Side-chain replacements in a nanobody directed against a DUF4376 domain-containing protein

The site on this DUF4376 domain-containing protein posed a mixed chemical problem. A short, glycine-containing turn between strands offered backbone groups and an aspartate, while the neighboring helices presented alanines interspersed with acidic, amide and aromatic side chains. A binder had to satisfy the polar groups and cover the nonpolar surface at once. All structures and binding outcomes described here were predicted by computer, and none was measured.

Target sequence: MIQHREDSIRGMRLERLGIQPPADWNDVEQVRAVKKQEIGAECSAAIYAGVDVGGSHYSLTEHDQTELMAQAQTVKEGAAAVPYHADGELCRMYPAEEFTALAQAATAHVFYHRTYCNHVNAWISRADLAELDSIKYGAELPADLKKSMAAIIAAAGGGDGA

Starting nanobody sequence: QVQLQESGGGLVQAGGSLRLTCALSERARLMAAYGWFRQPPGKEREFVASLSSTGRYTHYTDSVKGRFTISRDNAENTLYLQMNSLKTEDTAVYYCAAGYNYYATTPELYKYWGQGTQVTVSS

This is the structural model for those sequences.
């Protein structure tokens, strides 16, 4: 019977992520709680994987995000250029315009994944066991949540002020 | 400024092929993502394909997978959409776009847009 083997494989994968598997795979509340933790871990991994900008790649670990924000503030305060580097490249001076484009891409990337993860969590909270199996990071949201997320993304993209 | 200009649209028979071209300004080199969208007659603009600025990641809407290929020529600063095995359902105005997030399949995440080029697929 393949069900027991699949539960064991899922359990081992969750434990590698630092997530306690559900004690009862048939208890919808336990499965929802575990699914939210799994989705959260995948959201963090997607954020940390970073962005491609201008033909280069930039990881966005917590440290990278902190450094990027500090340099973005320095540009905002009037610096004509700031030091930074892409993955696998030497540090160089980035003109303010170029660095601003990088910061905008990084901000959009983080905001997209945080917002998507938030909407997946709302989906998880209402899904039954059968539907929960289909919820994976990257899955298309149900129509109402898709519309909600699109409205939030549009509002944030148009309103640069916060 | 970031500017995009499509070309290569036209009338083509079903089963045929067409290659769309999007000329990217020098400032478009700073973007993270490039994409193609289309607006069929009487419908909302819909996602077709996207490409990260390094070419490492591509995404396609299901209805075009295996028929369309997005690509970019960095030397010419040009984005392409190769469209094979065209169907009448592919009839639309096609737009190229650029933005900061290549995971996105919605128009709201693409900041800069071309003017559009008409593709008409006759039966």
């Amino acid at each position: 019977m393949i069900q027991h083997r699949e539960d064991s494989i899922r359990g081992m994968r969750l434990e590698r992520l630092g997530i306690q598997p559900p004690a009862d795979w048939n208890d919808v509340e336990q499965v929802r709680a575990v699914k939210k933790q799994e989705i959260g871990a995948e959201c963090s991994a997607a954020i940390y994987a970073g962005v491609d900008v201008g033909g280069s790649h930039y990881s966005l670990t917590e440290h990278d995000q902190t450094e990027l924000m500090a340099q973005a503030q320095t540009v905002k305060e009037g610096a004509a250029a700031v030091p930074y580097h892409a993955d696998g490249e030497l540090c160089r001076m980035y003109p303010a315009e170029e660095f601003t484009a990088l910061a905008q891409a990084a901000t959009a990337h983080v905001f997209y994944h945080r917002t998507y993860c938030n909407h997946v969590n709302a989906w998880i909270s209402r899904a039954d066991l059968a539907e929960l199996d289909s919820i994976k990071y990257g899955a298309e949201l149900p129509a109402d949540l898709k519309k909600s997320m699109a409205a939030i993304i549009a509002a944030a993209g148009g309103g640069d002020g916060a | 400024q970031v500017q995009l200009q499509e070309s290569g649209g036209g009338l083509v028979q079903a089963g045929g092929s067409l290659r769309l071209t999007c000329a990217l300004s020098e400032r478009a080199r700073l973007m993270a993502a490039y994409g193609w969208f289309r607006q069929p007659p009487g419908k909302e603009r819909e996602f077709v394909a996207s490409l990260s600025s390094t070419g490492r990641y591509t995404h396609y809407t299901d209805s075009v997978k295996g028929r369309f290929t997005i690509s970019r020529d960095n030397a010419e600063n040009t984005l392409y959409l190769q469209m094979n095995s065209l169907k009448t359902e592919d009839t639309a105005v096609y737009y190229c776009a650029a933005g900061y997030n290549y995971y996105a399949t919605t128009p709201e995440l693409y900041k800069y847009w071309g003017q559009g080029t008409q593709v008409t697929v006759s039966s």

Residues are numbered sequentially along each chain, without an antibody numbering scheme. In the starting model, Arg27 of the nanobody's CDR1 formed a salt bridge with target Glu97, and binder Met31 made a backbone hydrogen bond to target Gly54. CDR2 gathered around target Asp52 and the adjoining turn, while CDR3 lay along the target helix running from Gln104 to His113. A script chose the replacements, and each mutant was built on and compared with the best design so far.

R29Y replaced a CDR1 arginine that only grazed target Gly54. Predicted affinity was diminished relative to the starting design, which was kept. The mutant could not be placed on the target with confidence, and the arginine's marginal contact did not explain the loss.

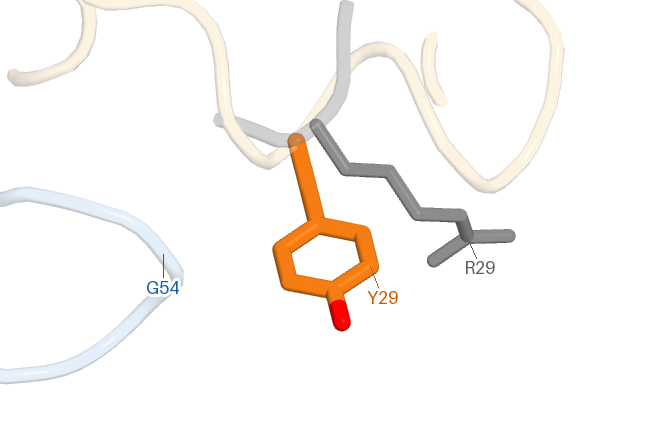
R29Y near target Gly54, with the old side chain in gray, the new one in orange and target residues in blue. Only one of the repeated predictions is pictured each time, with dashes for its possible hydrogen bonds; the description keeps to bonds found in a majority of the models.

A32G removed the methyl group of a CDR1 alanine in faint contact with target Asp52, Val53 and Ala105. The computed affinity came out ahead, and Gly32 was carried forward. The glycine itself only brushed target Asp52, Val53 and Gly54, but contacts shifted elsewhere. Binder Asn101 now packed against target His109, and binder Tyr103 hydrogen-bonded to it, while binder Ser53 lost its hydrogen bond to the target Asp52 backbone and binder Arg56 lost its salt bridge to that aspartate. A smaller, more flexible residue may have let the loops settle closer to the helix.

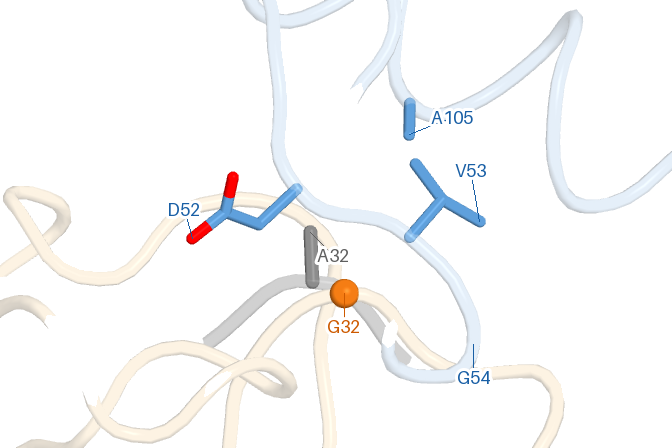
A32G with target Asp52, Val53, Gly54 and Ala105.

N101S/Y103F altered two CDR3 residues: Asn101 rested against target His109, and Tyr103 hydrogen-bonded to that histidine while packing on it and on target Tyr112. The pair was predicted to weaken binding and was dropped. No reliable pose emerged. Phenylalanine lacks the hydrogen-bonding hydroxyl and serine offers less surface than asparagine, so either replacement could have loosened the hold on His109.

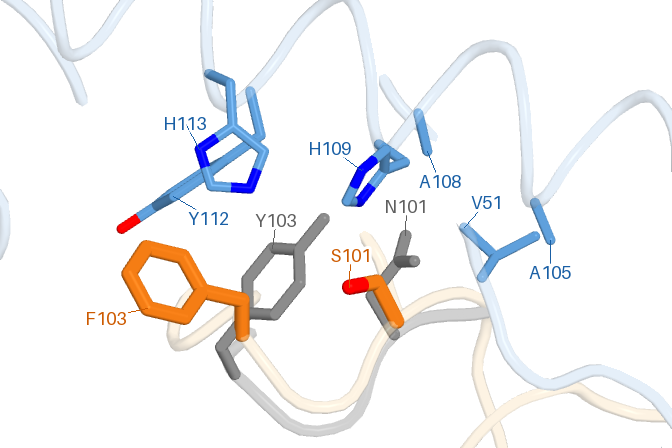
N101S/Y103F with target residues including His109, Tyr112 and His113.

A104L/E108N also changed CDR3, where Ala104 had no consistent target contact and Glu108 lay against target Ala154. Modelled affinity improved greatly, and both replacements were retained. Leu104 reached target Tyr112, and Asn108 hydrogen-bonded to the backbone of target Ala154 while packing on it and on Gly157. Binder Tyr100 lost its hydrogen bond to target Gln104, and binder Asn101 its packing on target His109. Covering an aromatic ring with leucine and exchanging a charge for a neutral hydrogen-bond donor were both plausible benefits, but their contributions could not be separated.

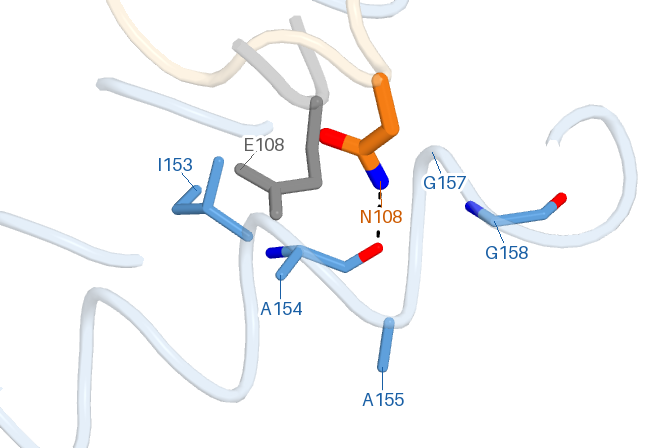
E108N with target Ile153, Ala154, Ala155, Gly157 and Gly158.

S53N enlarged a CDR2 serine that hydrogen-bonded to the backbone of target Val53, Gly54 and Gly55 and packed against Gly54. Set against the best design so far, its predicted affinity came out far behind, and serine stayed. Asn53 kept the bonds to both glycines and packed on target Asp52, Val53 and Gly54, but the bond to Val53 disappeared. So did the hydrogen bonds from binder Met31 to target Gly54 and from binder Asn108 to target Ala154. The larger amide probably pushed the binder out of its close fit with the turn.

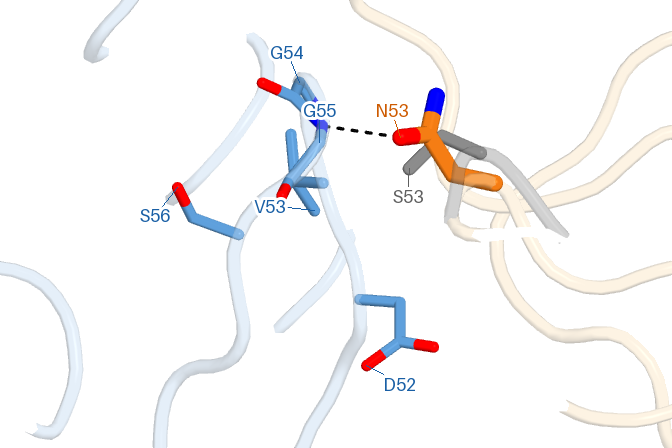
S53N beside the target segment from Asp52 to Ser56.

N101L replaced a CDR3 asparagine that by then only skimmed target Val51, Ala105, Ala108 and His109. It strengthened binding in the prediction and became part of the best design so far. Leu101 packed on target Ala108 and His109, while binder Tyr100 regained its hydrogen bond to target Gln104 and gave up packing on Ala108. A methyl group and an imidazole ring form a surface that likely suited a branched hydrocarbon better than a polar amide.

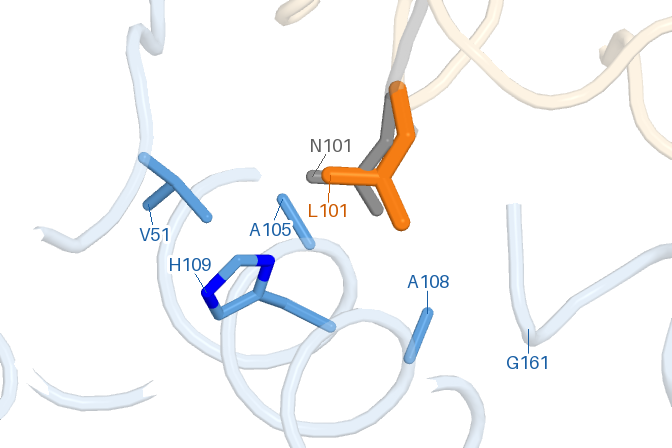
N101L with target residues including Val51, Ala105, Ala108 and His109.

Y100F/L101N removed the hydroxyl from Tyr100, which hydrogen-bonded to target Gln104 and packed on Gln104 and Ala105, and exchanged the leucine lying on target Ala108 and His109 for asparagine. Computed affinity was diminished, and neither replacement was kept. Phe100 packed on target Gln104, Ala105 and Ala108 without the hydrogen bond. Asn101 bonded to the target Ala105 backbone, and binder Asn108 settled against target Ala154 and Gly157. These gains apparently did not offset the losses. Because the mutant undid N101L, the cost could not be assigned to the missing hydroxyl.

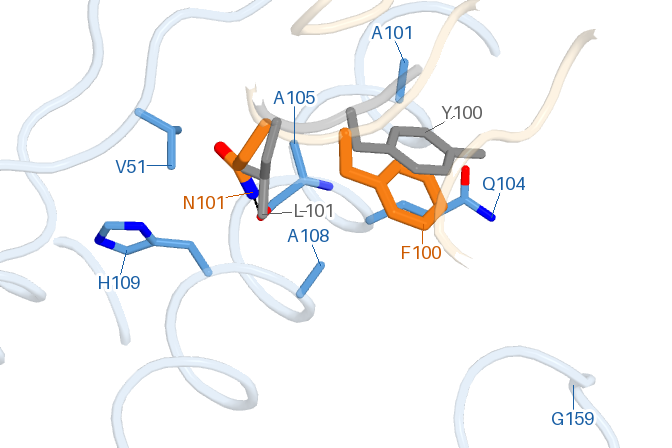
Y100F/L101N with target residues including Gln104, Ala105, Ala108 and His109.

L30F/S52Y placed aromatic rings at CDR1 Leu30, which lay against target Glu97 and Glu98, and at CDR2 Ser52, which hydrogen-bonded to and packed on target Asp52. The variant's predicted affinity fell far behind, and it was set aside. Its binding pose was uncertain. Either ring may have been too bulky for an existing close contact, and this mutant alone could not show which.

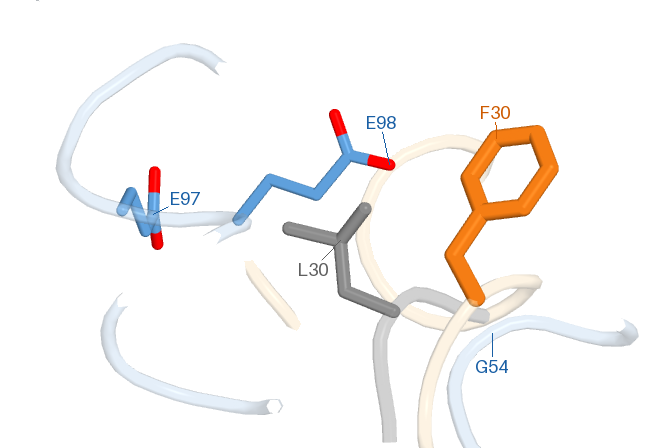
L30F with target Gly54, Glu97 and Glu98, the variant laid onto the earlier design's pose.

L101Y put a larger, aromatic residue in place of the CDR3 leucine touching target Ala108 and His109. It was expected to weaken binding sharply, so leucine remained. Tyr101 packed on target Val51, Ala108, His109 and Tyr112 and hydrogen-bonded to His109, and binder Thr106 met target Ala154. However, binder Tyr103 lost its own bond to His109, binder Leu30 left target Glu97, and binder Ser52 no longer packed on target Asp52. The ring seemed to gain local contacts by disturbing the seating of all three loops.

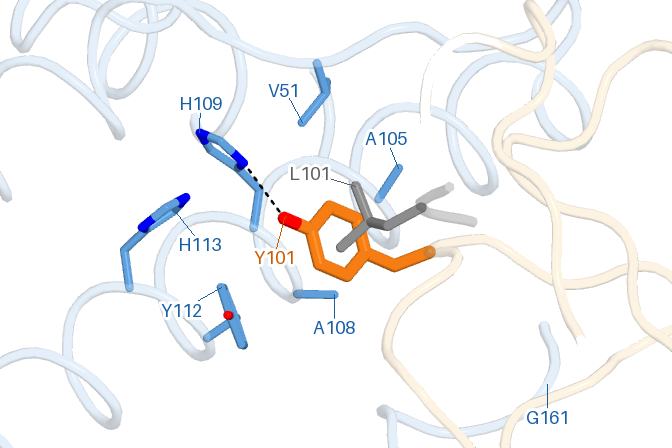
L101Y with target residues including Val51, Ala108, His109 and Tyr112.

S52R/Y100F changed the CDR2 serine bonded to target Asp52 and the CDR3 tyrosine bonded to target Gln104. Predicted affinity was greatly diminished, and the pair was discarded. The model found no dependable arrangement of the complex. Arginine can pair with aspartate, but its long side chain may not have fitted where serine sat. The simultaneous loss of the tyrosine hydroxyl left the cause unresolved.

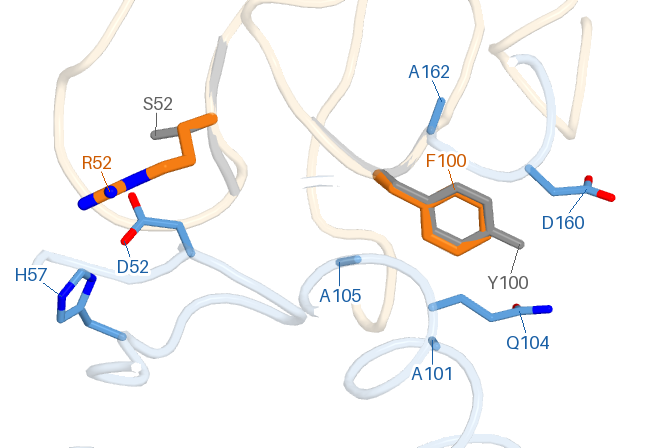
S52R/Y100F with target residues including Asp52, His57, Gln104 and Ala105, the variant laid onto the earlier design's pose.

L104I exchanged the CDR3 leucine resting on target Tyr112 for its isomer. The modelled affinity came out about even, and Leu104 was kept. Ile104 packed on the same tyrosine, suggesting that this contact depended more on nonpolar bulk than on where the side chain branched.

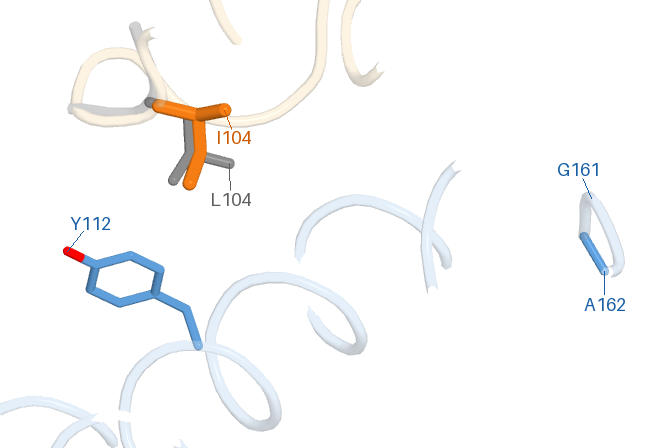
L104I with target Tyr112, Gly161 and Ala162.

S52I substituted a branched hydrocarbon for the CDR2 serine hydrogen-bonded to target Asp52. This replacement severely weakened predicted binding and was not adopted. No pose could be assigned with confidence. Isoleucine adds bulk and cannot donate a side-chain hydrogen bond, so it would probably have crowded the carboxylate while depriving it of a partner.

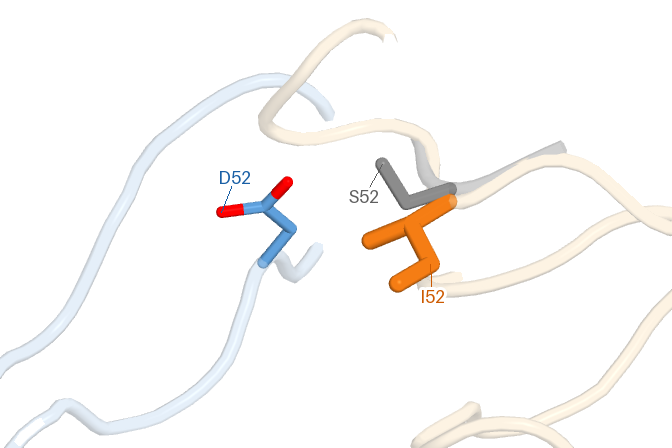
S52I with target Asp52, the variant laid onto the earlier design's pose.

S53Q/L104Y lengthened the CDR2 serine that held the backbone of target Val53, Gly54 and Gly55, and made the CDR3 residue on target Tyr112 aromatic. Computed affinity dropped steeply, leaving the best design so far unchanged. The complex had no well-defined pose. Crowding by glutamine would agree with the S53N result, although a contribution from Tyr104 could not be excluded.

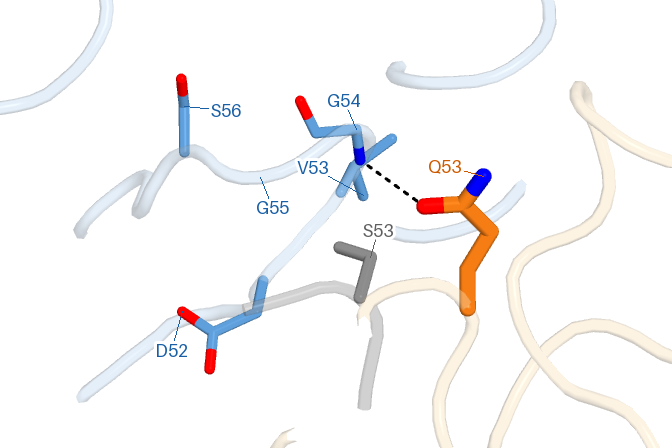
S53Q beside the target segment from Asp52 to Ser56.

S53E introduced a carboxylate at the same serine, facing the backbone of the target turn. Its predicted affinity came out well behind, and serine was again retained. The mutant's placement was unreliable. Like asparagine and glutamine, glutamate was probably too large, and its charge may also have been unfavorable near backbone carbonyls and target Asp52.

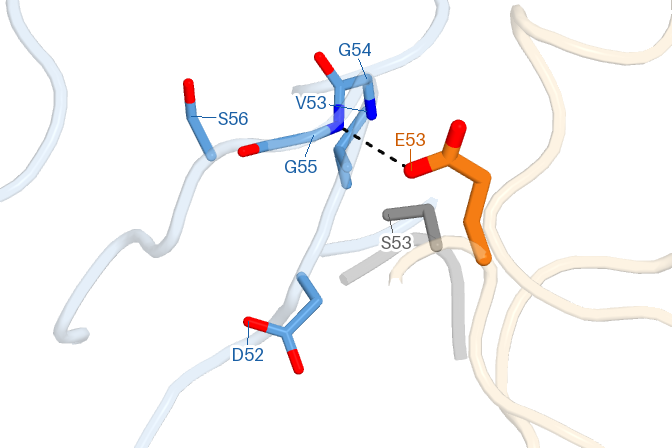
S53E with target Asp52, Val53, Gly54, Gly55 and Ser56.

S52K placed a positive charge at the CDR2 serine that packed on and hydrogen-bonded to target Asp52. It was predicted to weaken binding greatly and was not carried forward. No trustworthy pose was obtained, despite the complementary charge. Together with the tyrosine, arginine and isoleucine mutants, this suggested that the position had room only for a small side chain.

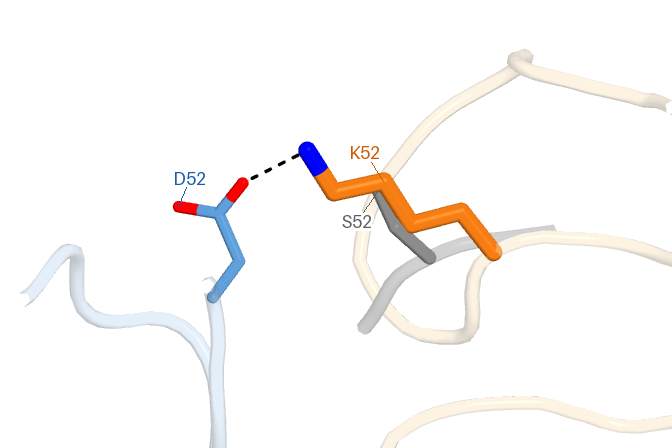
S52K with target Asp52.

The best design overall carried A32G/N101L/A104L/E108N. Its predicted binding was far stronger than that of the starting nanobody, and its interface was modelled with confidence.

Final nanobody sequence: QVQLQESGGGLVQAGGSLRLTCALSERARLMGAYGWFRQPPGKEREFVASLSSTGRYTHYTDSVKGRFTISRDNAENTLYLQMNSLKTEDTAVYYCAAGYLYYLTTPNLYKYWGQGTQVTVSS

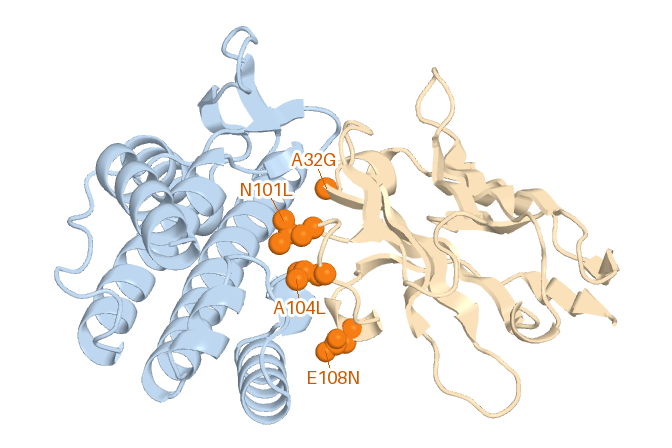
The final complex, with the target in pale blue, the binder in pale orange and side chains that differ from the start as orange spheres.

At the target's Asp52 and glycine turn, the predictions favored small hydroxyl-bearing residues: binder Ser52 and Thr54 bonded to the aspartate, and binder Ser53 to the backbone of the turn. Every mutant that enlarged either serine fared much worse, even with an opposite charge facing the aspartate. In CDR1, the preferred design had glycine at position 32 and kept Arg29, with Arg27 and Leu30 against the target's Glu97 and Glu98 patch and the Met31 backbone bonded to target Gly54.

Along the helix, the predictions favored medium-sized aliphatic side chains, namely leucine at binder position 101 against target Ala108 and His109, and leucine or isoleucine at 104 against target Tyr112. Binder Tyr100 and Tyr103 combined packing with hydrogen bonds to target Gln104 and His109, although neither hydroxyl was tested alone. Asn108 was likewise never isolated and was not among the steady contacts of the final model. The computed results argued chiefly against added bulk at binder positions 52 and 53, tyrosine at 101, and new local contacts gained at the expense of the wider fit.